# Designing a nanobody against a bacterial transcriptional activator domain

The target is the bacterial transcriptional activator domain-containing protein of Cohnella rhizosphaerae, possibly just one domain of it.

Target: MDATWCIDKRERLLVLYLDRSRQYCRYLLKQGDEDGAERKLVELLRRYPLDEGFHELMLGLLERRGDRTGFIQHYHRLSDILEQEFGLQPGDGVKQLYERVLNAGKASG

Starting nanobody, numbered sequentially like the target: DVQLQESGGGLVQAGGSLRLSCAASGSLRVFSITGWWRQAPGKEREFVARISSGGSTTLADSVKGRFTISIDSAENTLALQMNRLKPEDTAVYYCFAISSTAYWGQGTQVTVSS

Predicted starting complex, target first:
Amino acid sequence: MDATWCIDKRERLLVLYLDRSRQYCRYLLKQGDEDGAERKLVELLRRYPLDEGFHELMLGLLERRGDRTGFIQHYHRLSDILEQEFGLQPGDGVKQLYERVLNAGKASG
Amino acid sequence: DVQLQESGGGLVQAGGSLRLSCAASGSLRVFSITGWWRQAPGKEREFVARISSGGSTTLADSVKGRFTISIDSAENTLALQMNRLKPEDTAVYYCFAISSTAYWGQGTQVTVSS
Repeated sequence: MDATWCIDKRERLLVLYLDRSRQYCRYLLKQGDEDGAERKLVELLRRYPLDEGFHELMLGLLERRGDRTGFIQHYHRLSDILEQEFGLQPGDGVKQLYERVLNAGKASG
Repeated sequence: DVQLQESGGGLVQAGGSLRLSCAASGSLRVFSITGWWRQAPGKEREFVARISSGGSTTLADSVKGRFTISIDSAENTLALQMNRLKPEDTAVYYCFAISSTAYWGQGTQVTVSS
């Protein structure tokens, strides 16, 4: 085996790890294990702070809990990072979720 | 250590089409966000389009209905199909990819003549 083969295999394993991590978080949420999902998402977001898929899962969990304040704070933290570092807005899926939370009810602040 | 290289730029008449490609030295599937920016002379950079690792796309309002973004997994390339080009689309187009950090290409010139 040469070094090129080992590097290619490492990249394939990383792709698989990211895919399986998203699947695992969705599984935990489906089973009602919100605390487990949150712990895993916090760990994943520490390592992959720009992954919108993990952020979308975290935002969905906060919405499900009715934690409107935590949802809004998390969304703005993501939006600020994307804007300040890359000049990007959050993706349409994340923005639509934010709009849904704002429209679904009043927040005290 | 990822390198990005754009291709497919050039001169085209208004109403024409171009397809930009961005080749990556590593798998594009490891990035949470890949996409295109553009910058015209004397203007600020402008977001054009992005695609997430899950396949969700977002395009700037100025190009919706005219541009399409996609990833070709078999070729490991990010593509921007640009149709019905206008002179205001003239710019250097930059490919980008984001994971734990950001990677940028060197840019490819697109010039749309009237």

All structures and binding outcomes here are computed predictions, not measurements.

## Trial 1: I to T at position 33, R to S at position 50

The binder's I33, in CDR1, rests against target E52. Its R50, in CDR2, forms a salt bridge with E52 and hydrogen-bonds to the Q89 backbone. Is this variant a predicted gain, a loss, or neutral?

Result: A large predicted loss, with no reliable pose. Serine lacks arginine's charge and reach, a plausible cause, though the two replacements cannot be separated.

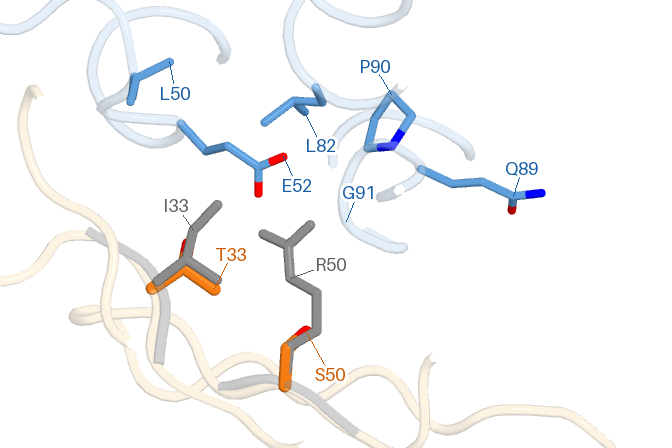
R to S at position 50 and I to T at position 33, laid onto the earlier pose near target E52 and Q89, with old side chains gray, new ones orange and target residues blue. In every panel, a dashed line is a polar contact in that particular model; the text goes by what most predictions agree on, which may be fewer bonds.

## Trial 2: I to Q at position 33, T to K at position 58

The starting design is still the current lead. Its I33 contacts target E52, while T58, in CDR2, lies against D92 and hydrogen-bonds to its backbone. Should this variant bind more strongly or more weakly?

Result: More weakly, by prediction, and its placement is uncertain. Offering lysine to an acidic neighbour is apparently not enough, or position 33 may need a nonpolar side chain.

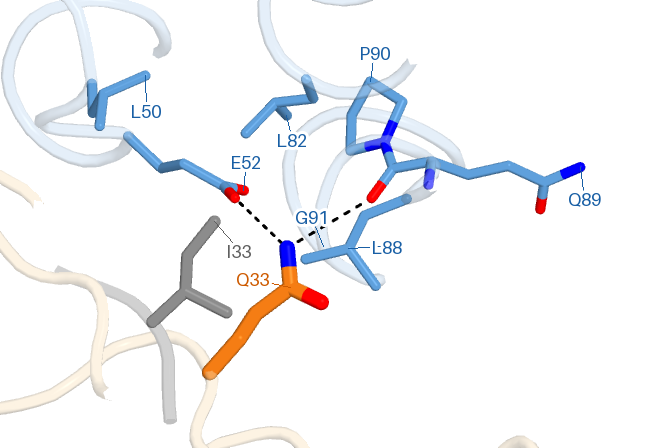
I to Q at position 33, near target E52 and L88.

## Trial 3: S to M at position 27, S to P at position 99

Binder S27, in CDR1, hydrogen-bonds through its backbone to target E11; S99, in CDR3, only grazes L50. Do these replacements hurt binding?

Result: Yes, predicted binding falls. Proline may constrain CDR3, but without a dependable pose the cause is unclear.

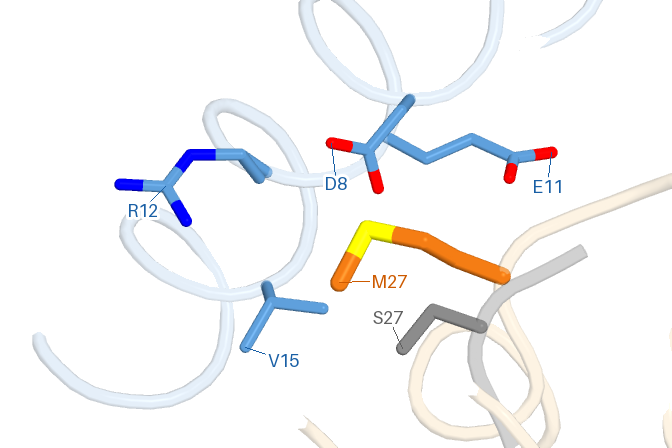
S to M at position 27, near target E11 and R12.

## Trial 4: F to V at position 96, I to W at position 98

In the binder's CDR3, F96 packs against target L88, and I98 against L50 and F86. Is it true that binding would be unaffected?

Result: No, predicted binding drops sharply, and no convincing complex forms. Both replacements are hydrophobic, suggesting that this patch also demands the right shape.

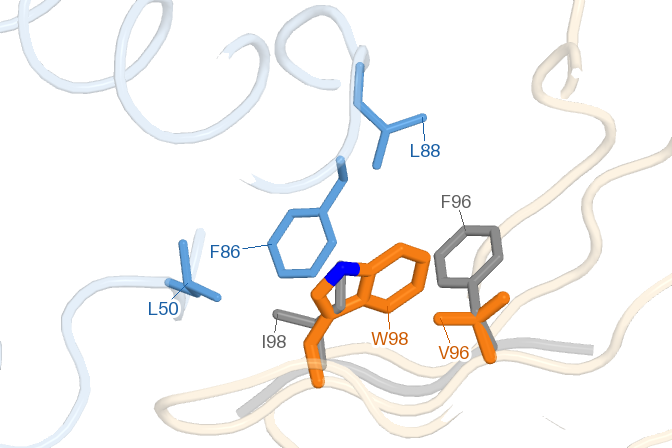
I to W at position 98 and F to V at position 96, near target L50, F86 and L88.

## Trial 5: G to K at position 26, V to A at position 30

In CDR1, binder G26 brushes target E11, and V30 sits against L14 and V15. What outcome would you anticipate?

Result: A predicted improvement, and this becomes the current lead. K26 lies against E11, A30 keeps only L14, and binder K64 gains a salt bridge with D92. Lysine probably suits the acidic E11, though either replacement could be responsible.

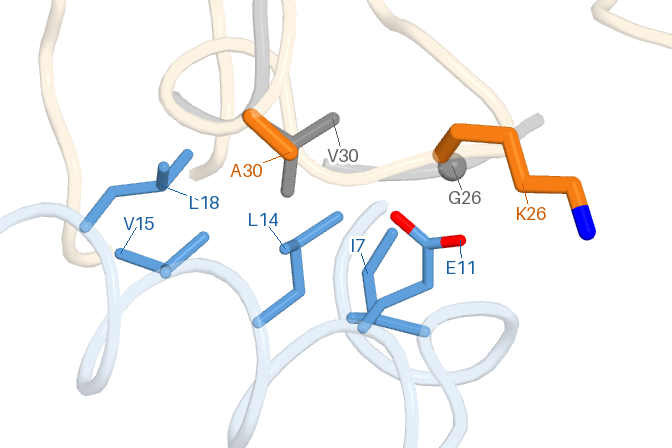
V to A at position 30 and G to K at position 26, near target E11, L14 and V15.

## Trial 6: I to P at position 33, S to G at position 52

Binder I33 now packs against target L88, and S52, in CDR2, skims E52. Would you label this variant gain, loss or neutral?

Result: A heavy predicted loss, without a trustworthy pose. Proline restricts a backbone and glycine loosens it, so either could distort its loop.

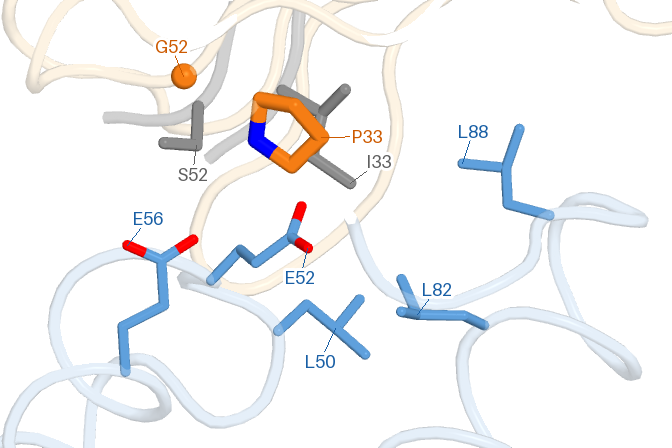
I to P at position 33 and S to G at position 52, near target E52 and L88.

## Trial 7: S to Y at position 52, T to K at position 57

In CDR2, binder S52 and T57 make only glancing contact with target E52 and D92, respectively. Which describes the variant: stronger than the current lead, or weaker?

Result: Much weaker in the prediction, with no settled pose. Light contact need not mean spare room, and tyrosine may crowd the site.

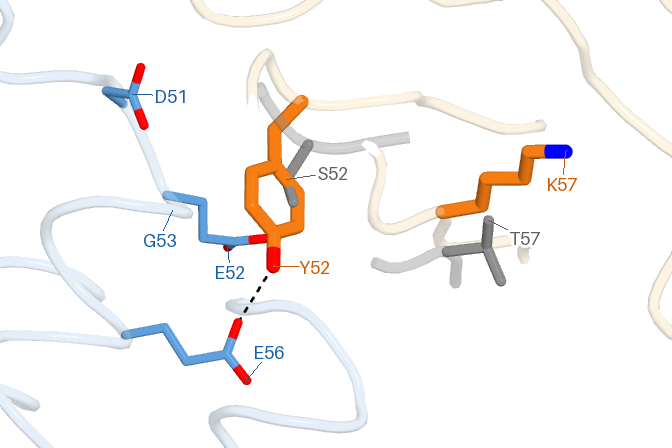
S to Y at position 52 and T to K at position 57, near target D51, E52 and E56.

## Trial 8: L to F at position 59, S to Y at position 99

Binder L59, in CDR2, grazes target D92, while S99 brushes L50 and F86. Does adding these rings hurt binding?

Result: Yes, predicted binding declines. Y99 reaches target Y48, but F59 finds no lasting contact and the binder's K64 bridge to D92 disappears. That loss may outweigh the new packing.

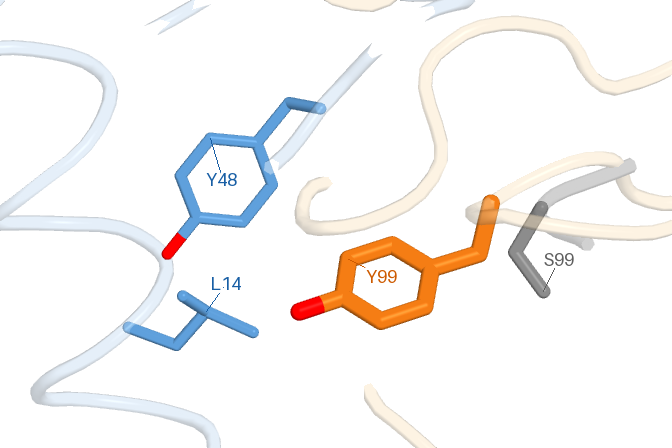
S to Y at position 99, near target L14 and Y48.

## Trial 9: S to R at position 53, T to Y at position 58

In CDR2, binder S53 hydrogen-bonds to target D51 and, through its backbone, to R22. T58 rests on D92 and bonds to its backbone. Would binding stay the same?

Result: No, predicted binding rises greatly, giving a new current lead. R53 lies along L18 and forms salt bridges with D19 and D51; Y58 packs against Q89 and K95. Binder S56 gains hydrogen bonds to the D92 and G93 backbone, and T57 a backbone-to-backbone bond with D92. These gains apparently outweigh losing the binder's A30 contact with L14 and K64 bridge to D92.

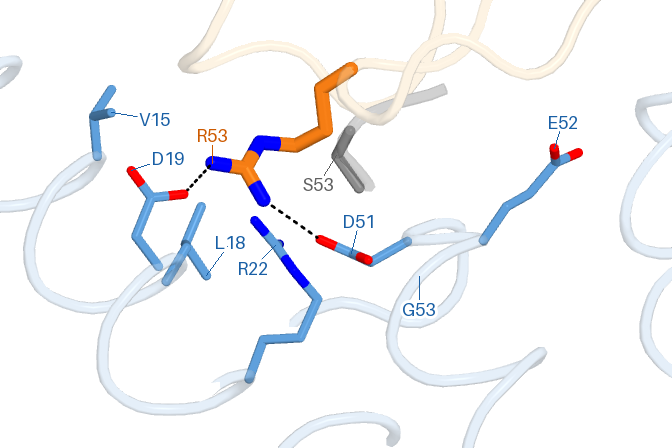
S to R at position 53, near target L18, D19 and D51.

## Trial 10: Y to T at position 58, T to S at position 101

Binder Y58 leans on target Q89 and K95, whereas T101, in CDR3, has no consistent partner. What would you expect?

Result: A predicted decline. T58 hydrogen-bonds to D92 and to the P90 and D92 backbone, while S101 stays disengaged. The ring's broad packing seems worth more than those bonds.

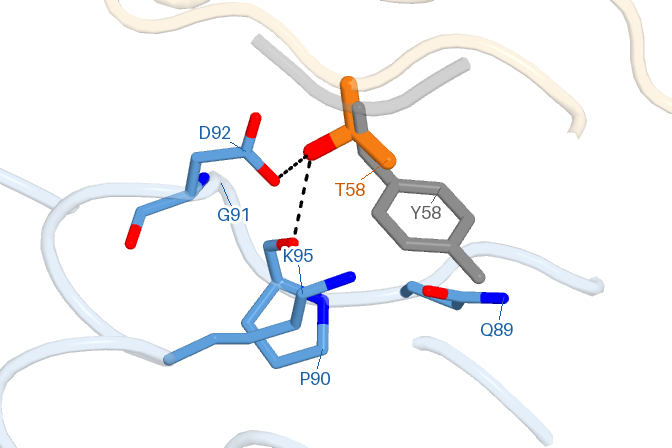
Y to T at position 58, near target Q89, D92 and K95.

## Trial 11: S to M at position 56, A to G at position 102

Binder S56 hydrogen-bonds to the target backbone at D92 and G93, and A102, in CDR3, touches F86. Gain, loss or neutral?

Result: A large predicted loss. M56 spreads over E52, E56, G91, G93 and V94, while G102 nearly loses F86. The wider contact probably cannot repay a missing hydroxyl and methyl group.

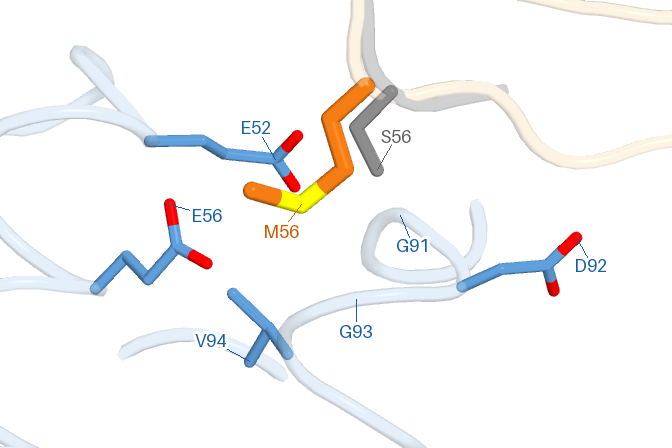
S to M at position 56, near target E56, D92 and G93.

## Trial 12: S to V at position 52, F to Y at position 96

Binder S52 now sits against target E52, and F96 against L88. Is the variant a stronger binder or a weaker one?

Result: A far weaker one, by prediction, with no reliable placement. Valine puts a nonpolar group beside an acid, and tyrosine brings a hydroxyl to a hydrophobic patch; either could be costly.

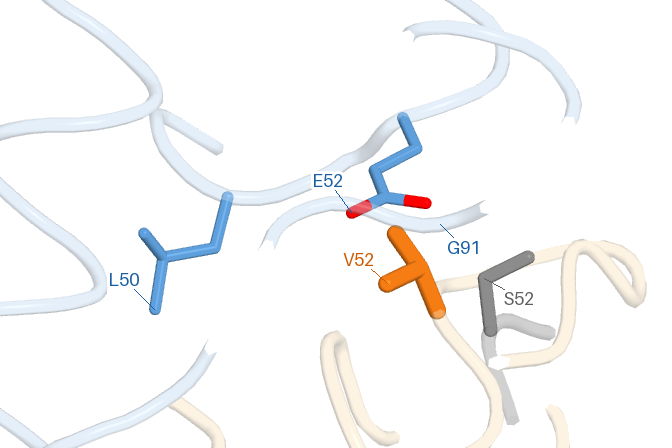
S to V at position 52, laid onto the earlier pose near target E52.

## Trial 13: K to N at position 26, A to Y at position 102

Binder K26 packs against target E11, now with a salt bridge, and A102 meets F86. Do these replacements harm binding?

Result: Yes, the predicted harm is severe. The binder shifts pose, with Y102 against L50, L82 and F86, and N26 only grazing D8 and E11. The ring may displace the binder, and the lost charge may add to the cost.

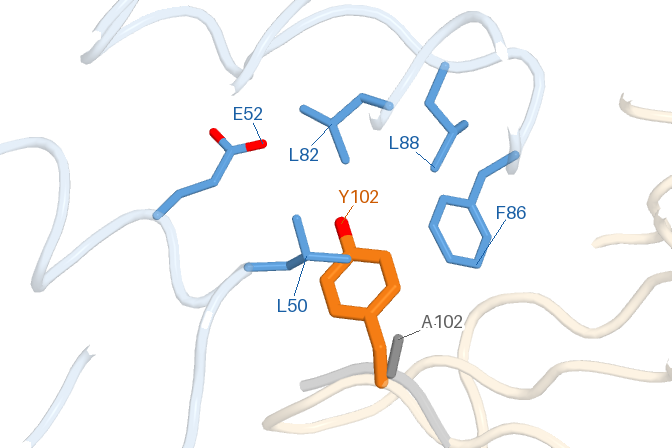
A to Y at position 102, near target L50, L82 and F86, with the old binder laid onto the new pose.

## Trial 14: S to A at position 32, R to S at position 53

Binder S32, in CDR1, contacts target L50; R53 covers L18 and bridges D19 and D51. Is binding unaffected?

Result: No, predicted binding drops. A32 keeps L50, but S53 merely brushes R22 and D51. Binder S27 gains packing with E11, while S56 loses its bond to the D92 backbone. The missing salt bridges are the likeliest cause.

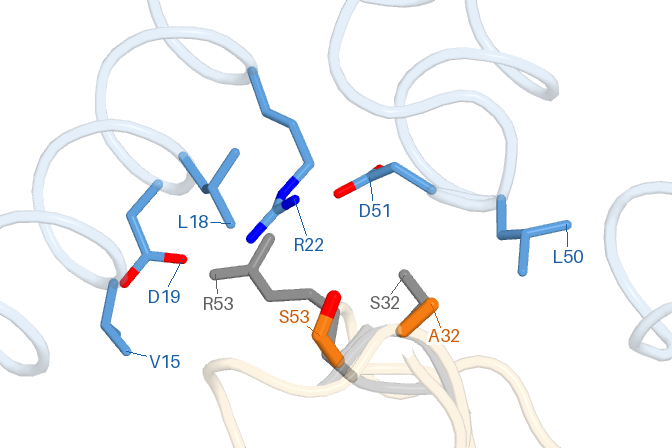
R to S at position 53 and S to A at position 32, near target D19, L50 and D51.

## Trial 15: S to L at position 32, R to Y at position 50

Binder S32 touches target L50, and R50 holds E52 and the Q89 backbone. What outcome do you anticipate?

Result: A steep predicted decline, with an uncertain pose. As in trial 1, removing R50 may be decisive, although leucine could also be too bulky.

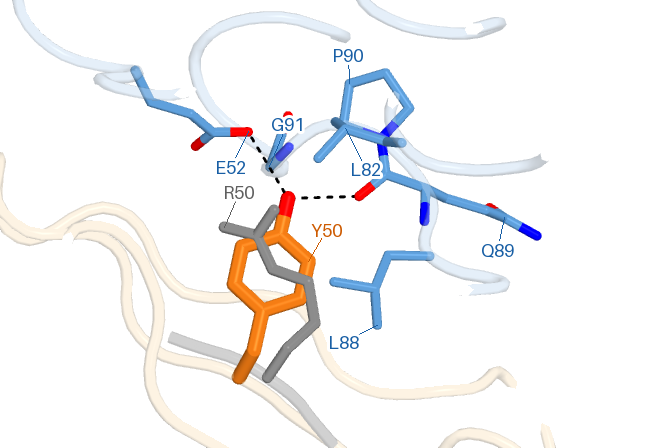
R to Y at position 50, near target E52 and Q89.

## Trial 16: S to L at position 52, Y to F at position 58

Binder S52 abuts target E52, and Y58 lies on Q89 and K95. How would you label this variant: gain, loss or neutral?

Result: A major predicted loss, with no dependable pose. Phenylalanine preserves the ring, so suspicion falls on position 52, where glycine, tyrosine and valine also accompany large losses.

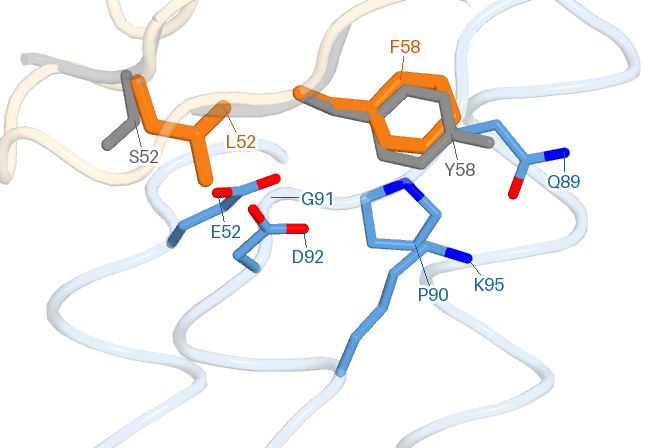
Y to F at position 58 and S to L at position 52, laid onto the earlier pose near target E52, Q89 and K95.

## Trial 17: S to R at position 27, S to P at position 99

Binder S27 makes its backbone bond to target E11, and S99 skims L50. Stronger than the current lead, or weaker?

Result: Much weaker, as modelled. R27 keeps that bond, bridges D8 and packs against E11 and R12, close to R12's like charge. P99 still skims L50, and binder S52 loses its packing with E52. Repulsion may contribute, as may the proline shared with trial 3.

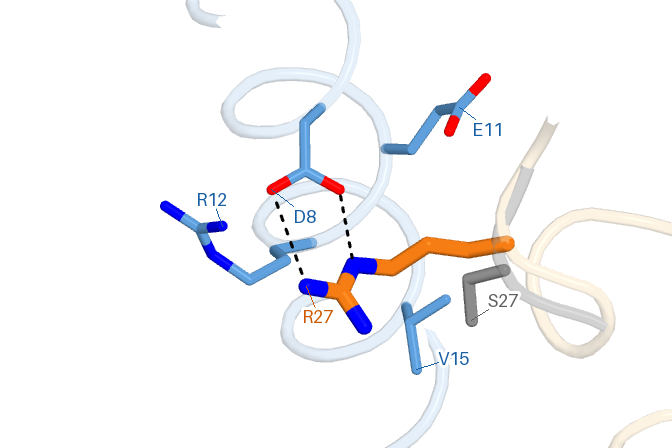
S to R at position 27, near target D8, E11 and R12.

## Trial 18: S to R at position 99, S to T at position 100

In CDR3, binder S99 has slight contact with target L50, and S100 has no steady partner. Does this pair hurt binding?

Result: No, it is predicted to help, and becomes the current lead. R99 forms a salt bridge with E11, and T100 grazes F86. Binder framework residues Q3 and A23 now pack against target W5, with Q3 also hydrogen-bonding to it. Both the bridge and the framework contacts plausibly contribute.

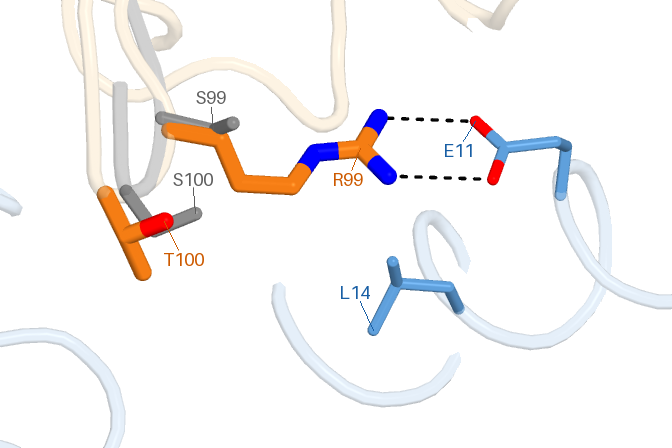
S to R at position 99 and S to T at position 100, near target E11 and L14.

## Trial 19: S to A at position 56, R to K at position 99

Binder S56 hydrogen-bonds to target D92 and the backbone of D92 and G93; R99 pairs with E11. Would these conservative replacements leave binding unaffected?

Result: No, predicted binding falls steeply. K99 keeps the salt bridge, but A56 loses the hydrogen bonds, and binder Q3 and A23 leave W5. The missing hydroxyl is a likely cause, echoing trial 11, though lysine may share responsibility.

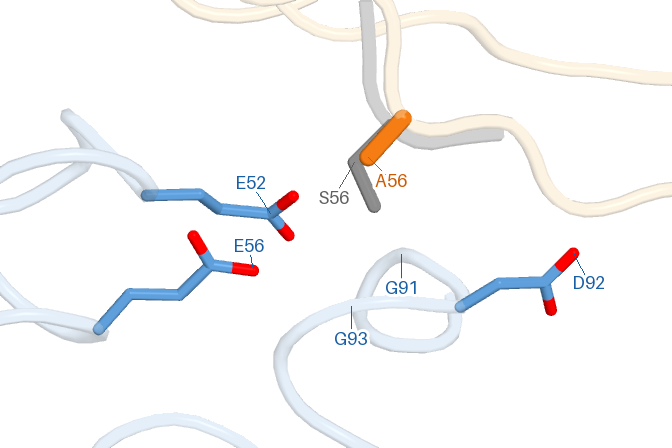
S to A at position 56, near target D92 and G93.

## What this target wants

The best design comes from trial 18 and carries K26, A30, R53, Y58, R99 and T100. It is predicted to bind far better than the start, with a confidently modelled interface.

Final nanobody: DVQLQESGGGLVQAGGSLRLSCAASKSLRAFSITGWWRQAPGKEREFVARISRGGSTYLADSVKGRFTISIDSAENTLALQMNRLKPEDTAVYYCFAIRTTAYWGQGTQVTVSS

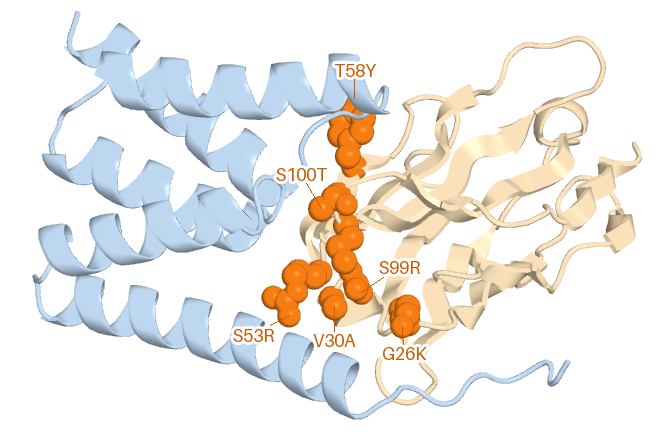
The final complex, with the target pale blue, the binder pale orange and side chains that differ from the start as orange spheres.

Every trial pairs two replacements, so individual preferences are inferences. The predictions favor positive binder side chains facing the target's acids: R50 at E52, R53 between D19 and D51, and K26 and R99 at E11. Along the target's stretch from Q89 to K95, they favor the binder's S56 hydroxyl and Y58 ring. They also favor keeping the binder's closely fitted nonpolar I33, F47, F96, I98 and A102 against target F86 and L88, with framework contacts to W5.

The predictions argue against replacing binder S52, removing the hydroxyl at 56, placing proline at 33 or 99, adding large rings at 98 or 102, or putting positive charge beside target R12. Across these models, matching charge and shape appears to matter more than simply touching more of the target.